# Design review: a minibinder against a B-like cyclin

The target was a B-like cyclin from Pentapetalae.

Target sequence: MGVLNFEIGTTNIAFLFLEDLWIQFKKVAKVGELISIETCMEIMDLLYEKDEMSFLFRSPHSLSASILVASYVMAVPKQKWGFPVLAWVNFVTSHKEQDILKMAIEILKHVLEPS

Starting binder sequence: SRDEELLELFEKVLARLKAVAPGGSAKELRKAVKEVADEIDEFSKGDESFKKALSLYRDGIETDEDVEDIFEDFMNFLESFIKTLKKRIKRRRQ

Here is the predicted structure of the unmutated complex.
């Protein structure tokens, strides 16, 4: 007897956490208005396109936090970097700042590379 | 515990900020943010993450013409920490 086993993939989990973090971020920082969920989703889609980035989806909570940080860096002008996004992400998610920063840098390199 | 001490401090200083917000002048808002940031820094000696985070608000409130926006952001930042601390404490007691 086969049961349709619809596996909720790591992408679905990562998106749910990303959406939750994005909603929280819009409540705690005025500059959150500059970050659209669509931009966050585009970054996630780009990461799925490359096999070499697939390992990130084994850690969906930290991936979601790192995509939000990457989106902040991309969308918020440097003159308006007055929100402590790494400290906030660290406190609310319990992921270490250095781990999130390292992953966000890798995301930015991938997203910003010409191809 | 450390989380309970932080929660007590953050609730105290958030209440103080909320009391200044209605009708507070830019000067009063700047003073309140700096005093609260100093109080948190003193309590959290040696925590570089807090120190860096608080310096962004301390510096922003001084140099930014959008004082009210930065003040509101600071209150919301502290409130998000309060909510997180309450969840941590509740989990620990189960």
């Amino acid at each position: 007897m086969g049961v349709l086993n619809f596996e909720i993939g790591t992408t679905n989990i990562a998106f749910l956490f990303l959406e939750d973090l994005w909603i929280q971020f819009k409540k705690v920082a005025k500059v959150g208005e500059l970050i659209s969920i669509e931009t966050c989703m585009e970054i996630m889609d780009l990461l799925y396109e490359k096999d070499e980035m697939s390992f990130l989806f084994r850690s969906p909570h930290s991936l979601s936090a790192s995509i939000l940080v990457a989106s902040y860096v991309m969308a918020v002008p440097k003159q308006k970097w007055g929100f402590p996004v790494l400290a906030w992400v660290n406190f609310v998610t319990s992921h270490k700042e250095q781990d999130i920063l390292k992953m966000a840098i890798e995301i930015l390199k991938h997203v910003l590379e010409p191809s | 515990s450390r989380d309970e001490e932080l929660l007590e401090l953050f609730e105290k200083v958030l209440a103080r900020l909320k009391a200044v917000a209605p009708g507070g002048s830019a000067k009063e808002l700047r003073k309140a943010v700096k005093e609260v940031a100093d109080e948190i820094d003193e309590f959290s000696k040696g925590d570089e993450s807090f120190k860096k985070a608080l310096s962004l608000y301390r510096d922003g409130i001084e140099t930014d013409e959008d004082v009210e926006d930065i003040f509101e952001d600071f209150m919301n930042f502290l409130e998000s920490f309060i909510k997180t601390l309450k969840k941590r404490i509740k989990r620990r007691r189960q």

All structures and binding effects described here were predicted by a model, and none was measured in an experiment.

## Helices 3 and 4 against the target's nonpolar patch

Trial 1 made S80V and L85Y in the starting binder, the first template. S80 had hydrogen-bonded to target W88, and L85 had rested against target F91. The predicted outcome was a greatly destabilized complex. The variant could not be placed with confidence. Valine's lack of a hydroxyl or tyrosine's bulk may have been responsible.

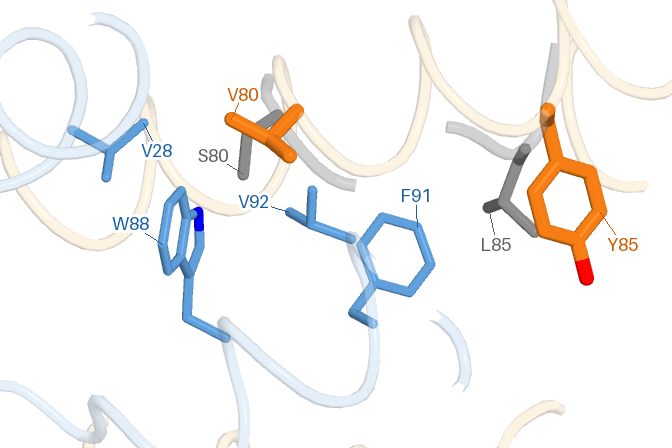
S80V and L85Y near target W88 and F91, with old side chains in gray, new ones in orange and target residues in blue. Dashes in these pictures mark polar contacts in a single prediction; the text counts only contacts that most of the models share.

Trial 2 combined Y57K and L85V, at positions that had touched target P84 and F91, respectively. Per the model, the pair probably impaired recognition severely. No reliable pose emerged, but a charged lysine and a shorter valine plausibly covered those nonpolar rings poorly.

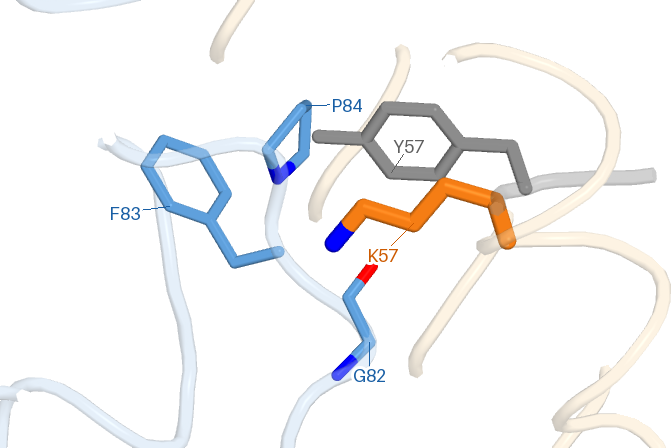
Y57K laid onto the template's pose, beside target G82, F83 and P84.

## Helix 4 and the target's K27–K30 stretch

Trial 3 made D73E and R88W. D73 had touched target A29 and K30 and hydrogen-bonded to the K30 backbone, while R88 had lain against target F91 and bonded to its backbone. These edits sharply weakened predicted affinity. E73 kept the backbone bond and the contact with target A29, but the new tryptophan only grazed target S94. Losing the arginine's hold was a likely cost, though the longer acid may also have contributed.

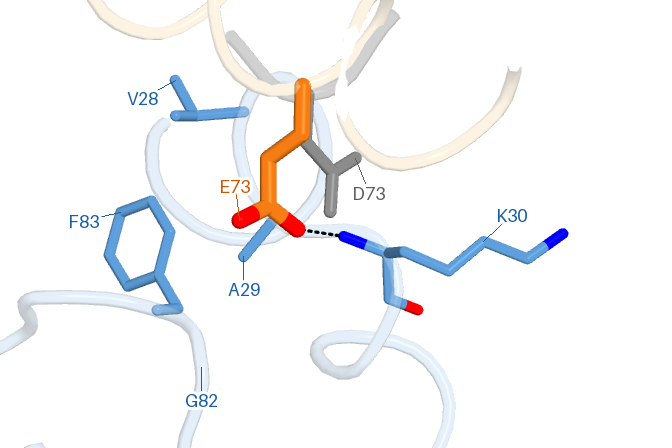
D73E beside target A29, K30 and F83.

Trial 4 joined D73E to N76I and L85E. D73 and N76 had bonded to the backbones of target K30 and K27, respectively, and L85 had met target F91. The prediction was a large loss of affinity, with no dependable pose. Isoleucine could not reproduce the amide's hydrogen bond, and a carboxylate probably suited the aromatic surface badly.

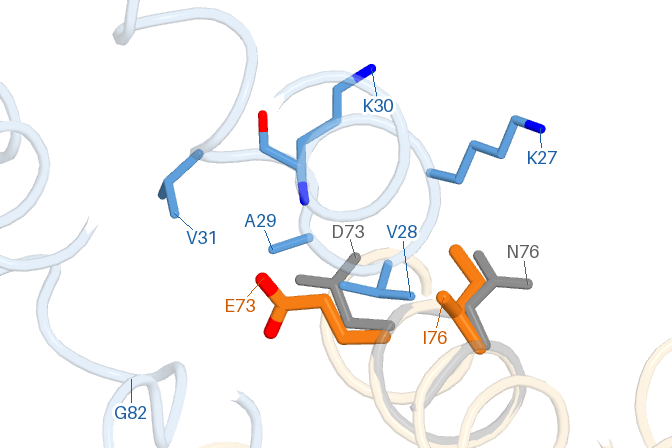
D73E and N76I laid onto the template's pose, along target K27 through V31.

Trial 5 made D73I and F81M. D73 had engaged target A29 and K30, and binder F81 had contacted target W88 and F91. The variant seemed, in the model, to bind far less strongly than the template. Its placement was uncertain. Removing the hydrogen-bond acceptor at position 73 was one plausible cause, inseparable here from the methionine's effect.

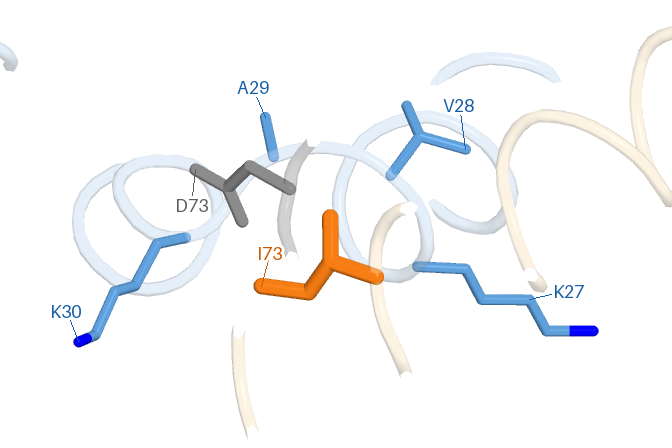
D73I beside target K27, V28, A29 and K30.

## The target's W81–P84 loop and its neighbors

Trial 6 introduced F50M, Y57K and F77Y. F50 had touched target F91, Y57 had touched target P84, and F77 had sat against target F83, P84 and W88. The computed outcome was a much less stable complex, with no trustworthy pose. Removing two rings while adding a charge and a hydroxyl probably made this face a poorer nonpolar partner.

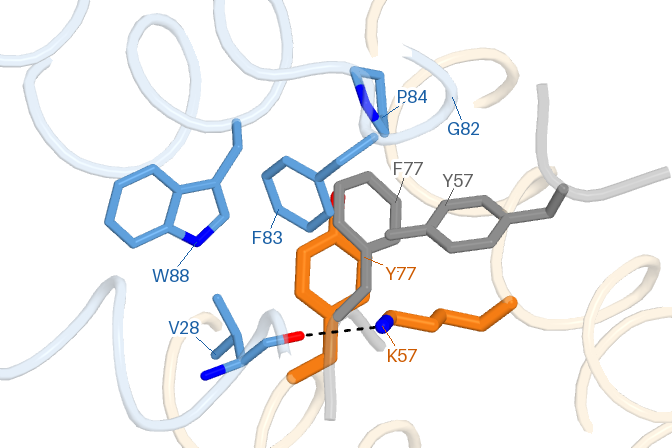
F77Y and Y57K near target F83, P84 and W88.

Trial 7 made L56M and F81L. L56 had lain against target G82 and P84, and F81 against target W88 and F91. According to the model, these edits probably enhanced recognition, and both entered the template. M56 contacted target F83 and P84, while L81 kept only target F91. Binder Y57 and I70 both gained contact with target W81. Flexible methionine and smaller leucine may have let the helices settle against the loop, though neither edit was tested alone.

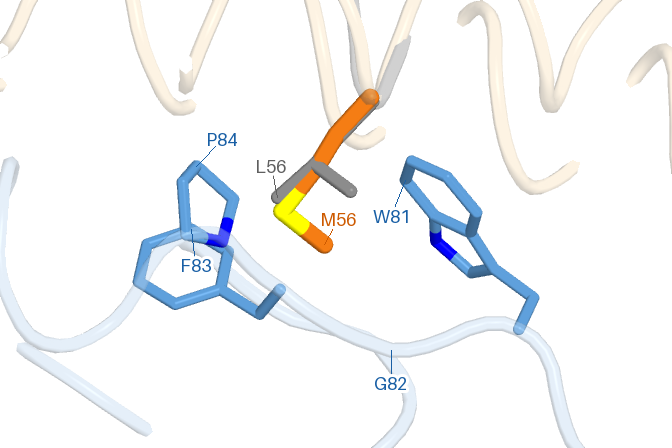
L56M beside target W81, G82, F83 and P84.

Trial 8 paired G60K with D73Q. G60 had only brushed target W81, whereas D73 had touched target A29 and hydrogen-bonded to target W81 and the K30 backbone. The pair greatly weakened modelled affinity. K60 found no steady partner, and Q73 lay against target V28 and A29 without either bond. Binder Y57 and I70 also left target W81, suggesting that the aspartate had helped align the binder with this loop.

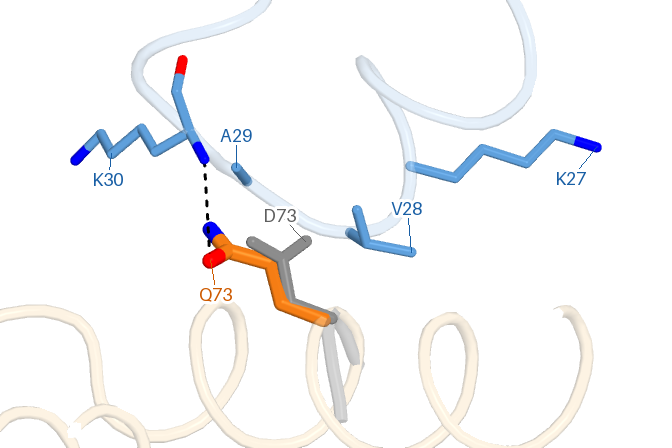
D73Q near target K27 through K30, with the template laid onto the new pose.

Trial 9 made V13T, K52R and Y57F. V13 had made no steady target contact, K52 had barely reached target E97, and Y57 had contacted target W81 and P84. The predicted result was a gain of affinity, and all three edits were carried forward. R52 formed a salt bridge with target E97, F57 covered target F83 and P84, and T13 stayed out of contact. Arginine's broad charged group and the loss of tyrosine's hydroxyl beside a nonpolar loop could both have helped.

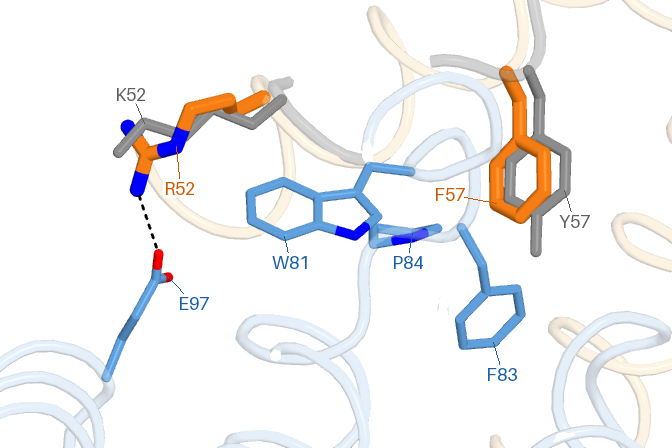
Y57F and K52R with target W81, F83, P84 and E97.

## The center and flanks of helix 4

Trial 10 made F77L and L81P. F77 had contacted target F83, P84 and W88, and L81 had contacted target F91. In the prediction, this variant appeared to bind much more weakly than the template. It had no reliable pose. Proline likely disrupted helix 4, and leucine offered less surface than the ring it replaced.

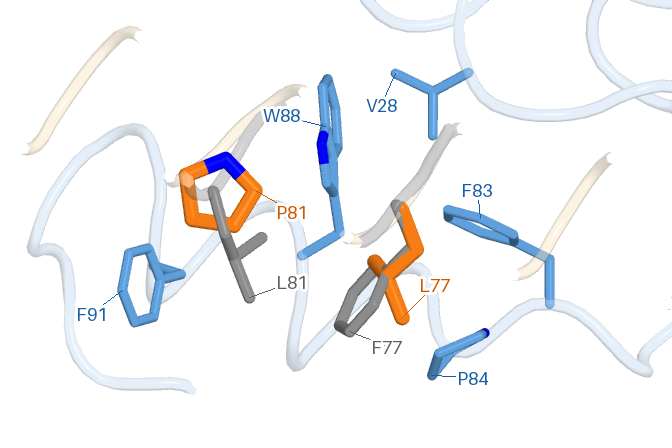
F77L and L81P laid onto the template's pose, near target F83, P84, W88 and F91.

Trial 11 combined A53M, D69Q and L85T. A53 had touched target P84, D69 had grazed target K30, and L85 had leaned on target F91. The modelled outcome was a destabilized complex. M53 added target A87 and Q69 settled against target K30, but T85 scarcely reached target F91. Binder D73 and F77 also lost some packing, so the new contacts apparently did not repay the disturbance to existing ones.

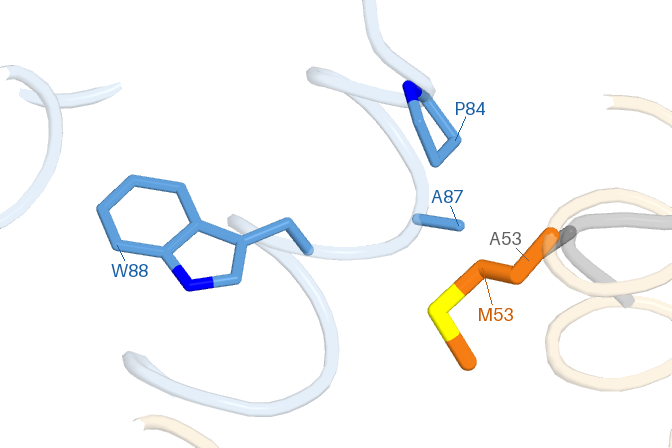
A53M beside target P84, A87 and W88.

Trial 12 made D73S and F77I. D73 had touched target A29 and F83 and bonded to the K30 backbone, while F77 had met target F83, P84 and W88. Per the model, recognition was probably badly impaired. S73 lost the bond and only skimmed target V28 and F83, and I77 kept target F83 and W88 but not P84. Both replacements may have lacked the necessary reach.

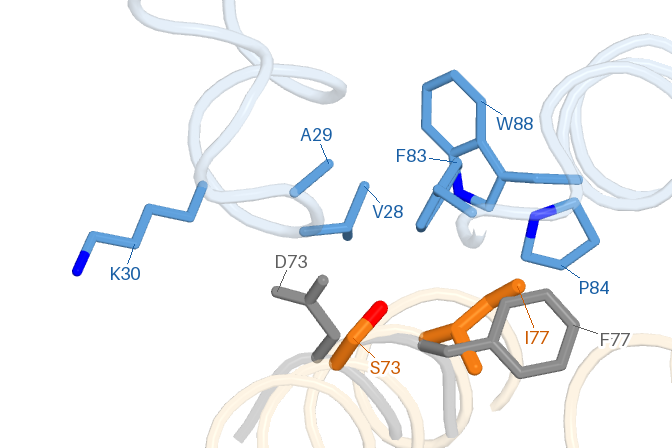
F77I and D73S with target A29, K30, F83, P84 and W88.

Trial 13 made D73R and L85F, replacing the partners of target K30's backbone and target F91. These edits weakened expected affinity by a wide margin. R73 bonded to the backbones of target K26 and A29 and formed a salt bridge with target E33. However, F85 had no steady contact, and binder A53 and F57 came off target P84. The new polar network seemingly came at the expense of nonpolar packing.

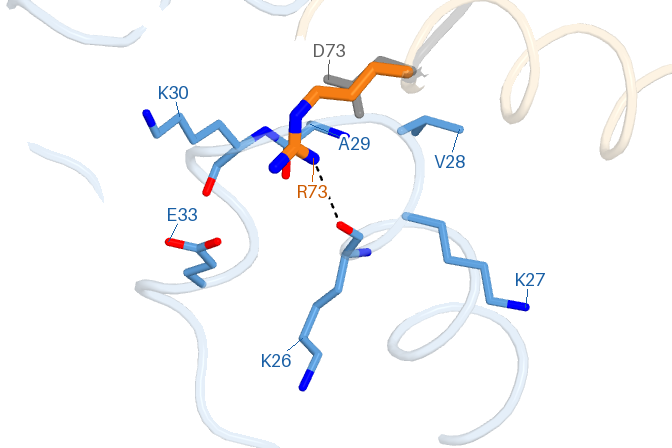
D73R near target K26, A29, K30 and E33, with the template laid onto the new pose.

## Around target F91 and W81

Trial 14 made D41M in helix 2 and F50L in helix 3. Neither old residue had held a steady target contact in the template. The prediction was a gain of affinity, and both edits were kept. Neither new residue contacted the target steadily, but binder S49 gained a hydrogen bond to target N90, M56 gained target W81 and F83, and F77 lost target P84. Direct contacts did not explain the gain, which may have come from repacking within the binder.

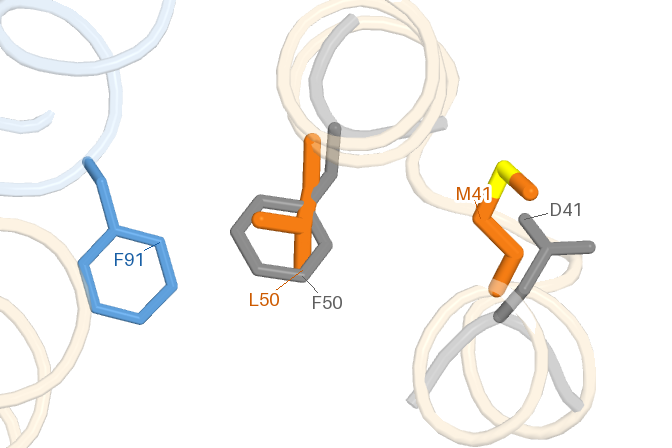
F50L and D41M shown with target F91.

Trial 15 introduced A15G, L81F and L85A. A15 had lacked a steady target contact, and both leucines had touched target F91. The modelled variant seemed to bind less strongly than the template. F81 still met target F91, as binder L50 and F77 now did, but A85 and T84 did not, and the bond to target N90 disappeared. Shortening position 85 probably cost useful packing, and glycine may have loosened helix 1.

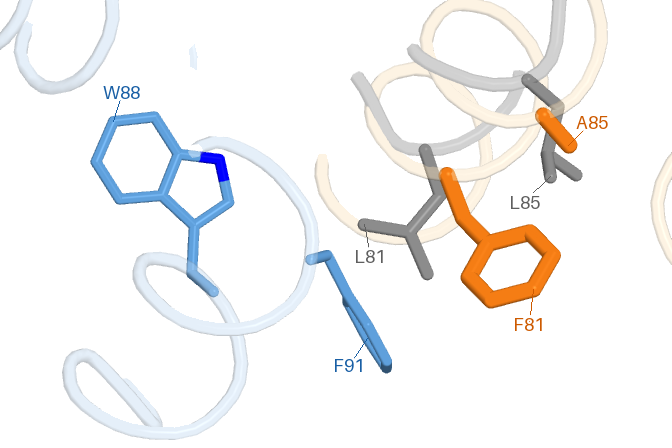
L81F and L85A beside target W88 and F91.

Trial 16 made D47I and I70Q. D47 had sat in a binder loop without a steady target partner, and I70 had rested on target W81. The predicted outcome was a less stable complex. Neither replacement held a target contact, and binder M56 and F57 also lost target W81. This suggested that isoleucine had supported a nonpolar cluster around that tryptophan, although the loop edit could also have mattered.

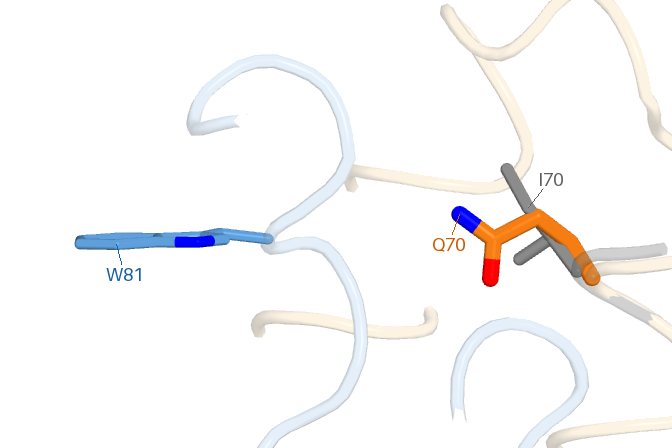
I70Q beside target W81.

Trial 17 paired F10W with L81V, at two positions that had touched target F91. By the model's account, the pair probably impaired recognition. V81 retained its contact, while W10 lost it. Tryptophan may have been too large for the space, and valine, branched close to the backbone, generally favors helices less than leucine does.

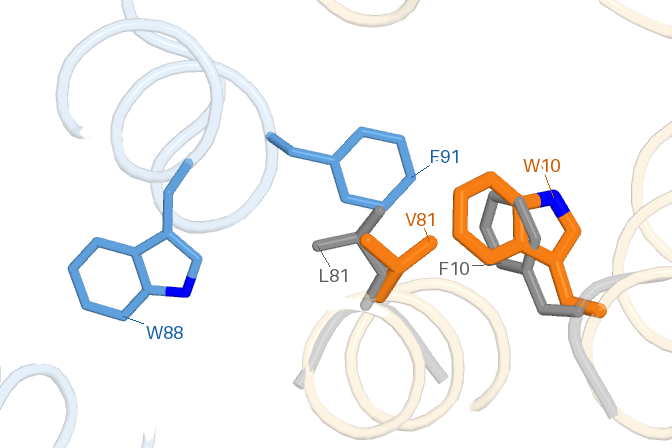
L81V and F10W near target W88 and F91.

Trial 18 made A53V and L81E, where the old residues had contacted target P84 and F91, respectively. The edits weakened computed affinity. The binder shifted, taking V53 to target A87 and F91 and breaking the bonds from S49 to target N90 and E97. E81 still touched target F91. Extra bulk at position 53, a charge beside the aromatic ring, or both could have driven the shift.

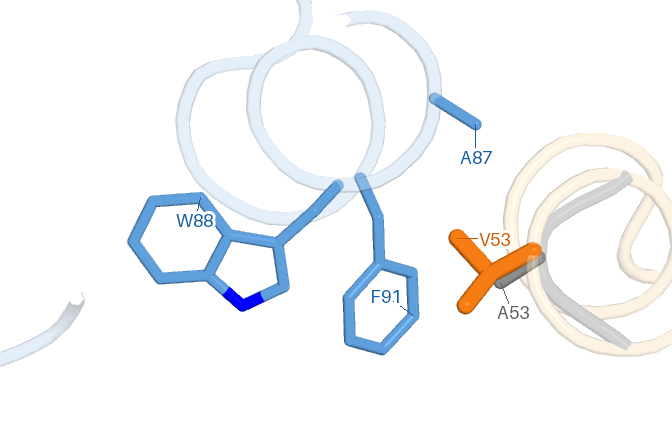
A53V near target A87, W88 and F91, with the template laid onto the new pose.

Trial 19 made F57N and L81F. F57 had spanned target W81, F83 and P84, and L81 had touched target F91. The predicted result was a large loss of affinity. F81 reached target W88 as well as F91, but N57 only grazed target P84, and binder M56 and I70 lost target W81. A small polar amide likely could not support the packing around the loop as the ring had.

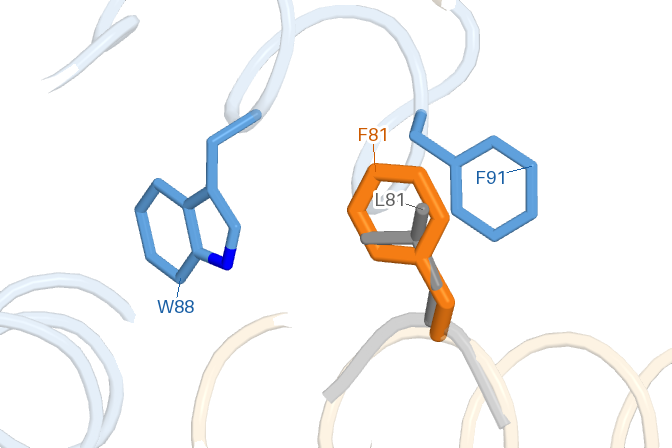
L81F beside target W88 and F91.

## The whole interface

The best design came from trial 14 and was predicted to bind far better than the starting binder. It carried V13T, D41M, F50L, K52R, L56M, Y57F and F81L.

Final binder sequence: SRDEELLELFEKTLARLKAVAPGGSAKELRKAVKEVADEIMEFSKGDESLKRALSMFRDGIETDEDVEDIFEDFMNFLESLIKTLKKRIKRRRQ

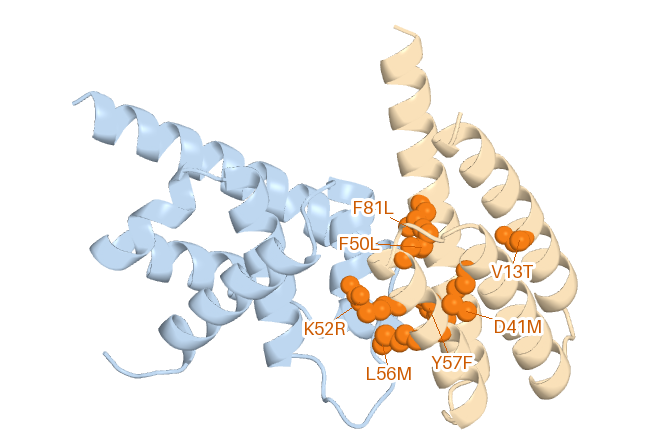
The final complex, with the target in pale blue, the binder in pale orange and side chains that differ from the start as orange spheres.

The predictions favored a nonpolar face on helices 3 and 4, held in place by polar contacts. Every trial combined edits, so preferences at single positions remained inferences. On the binder, M56, F57 and I70 covered the target's W81–P84 loop, small A53 fitted against target P84, and aromatic F77 bridged target F83 and W88. Binder F10, L81, T84 and L85 surrounded target F91, with leucine favored at both 81 and 85.

Among the binder's polar residues, the short acid D73 bonded to target W81 and the K30 backbone, and every variant that replaced it fared far worse. R52 paired with target E97, S49 bonded to target N90 and E97, S80 to target W88, and R88 to the backbone of target F91.

The predictions disfavored variants with lysine or asparagine at binder position 57, a polar residue at 70, more bulk at 53, proline or a charge at 81, or any of the replacements tried for D73, F77 and L85. They favored preserving this packing and its hydrogen bonds over adding contacts that displaced them.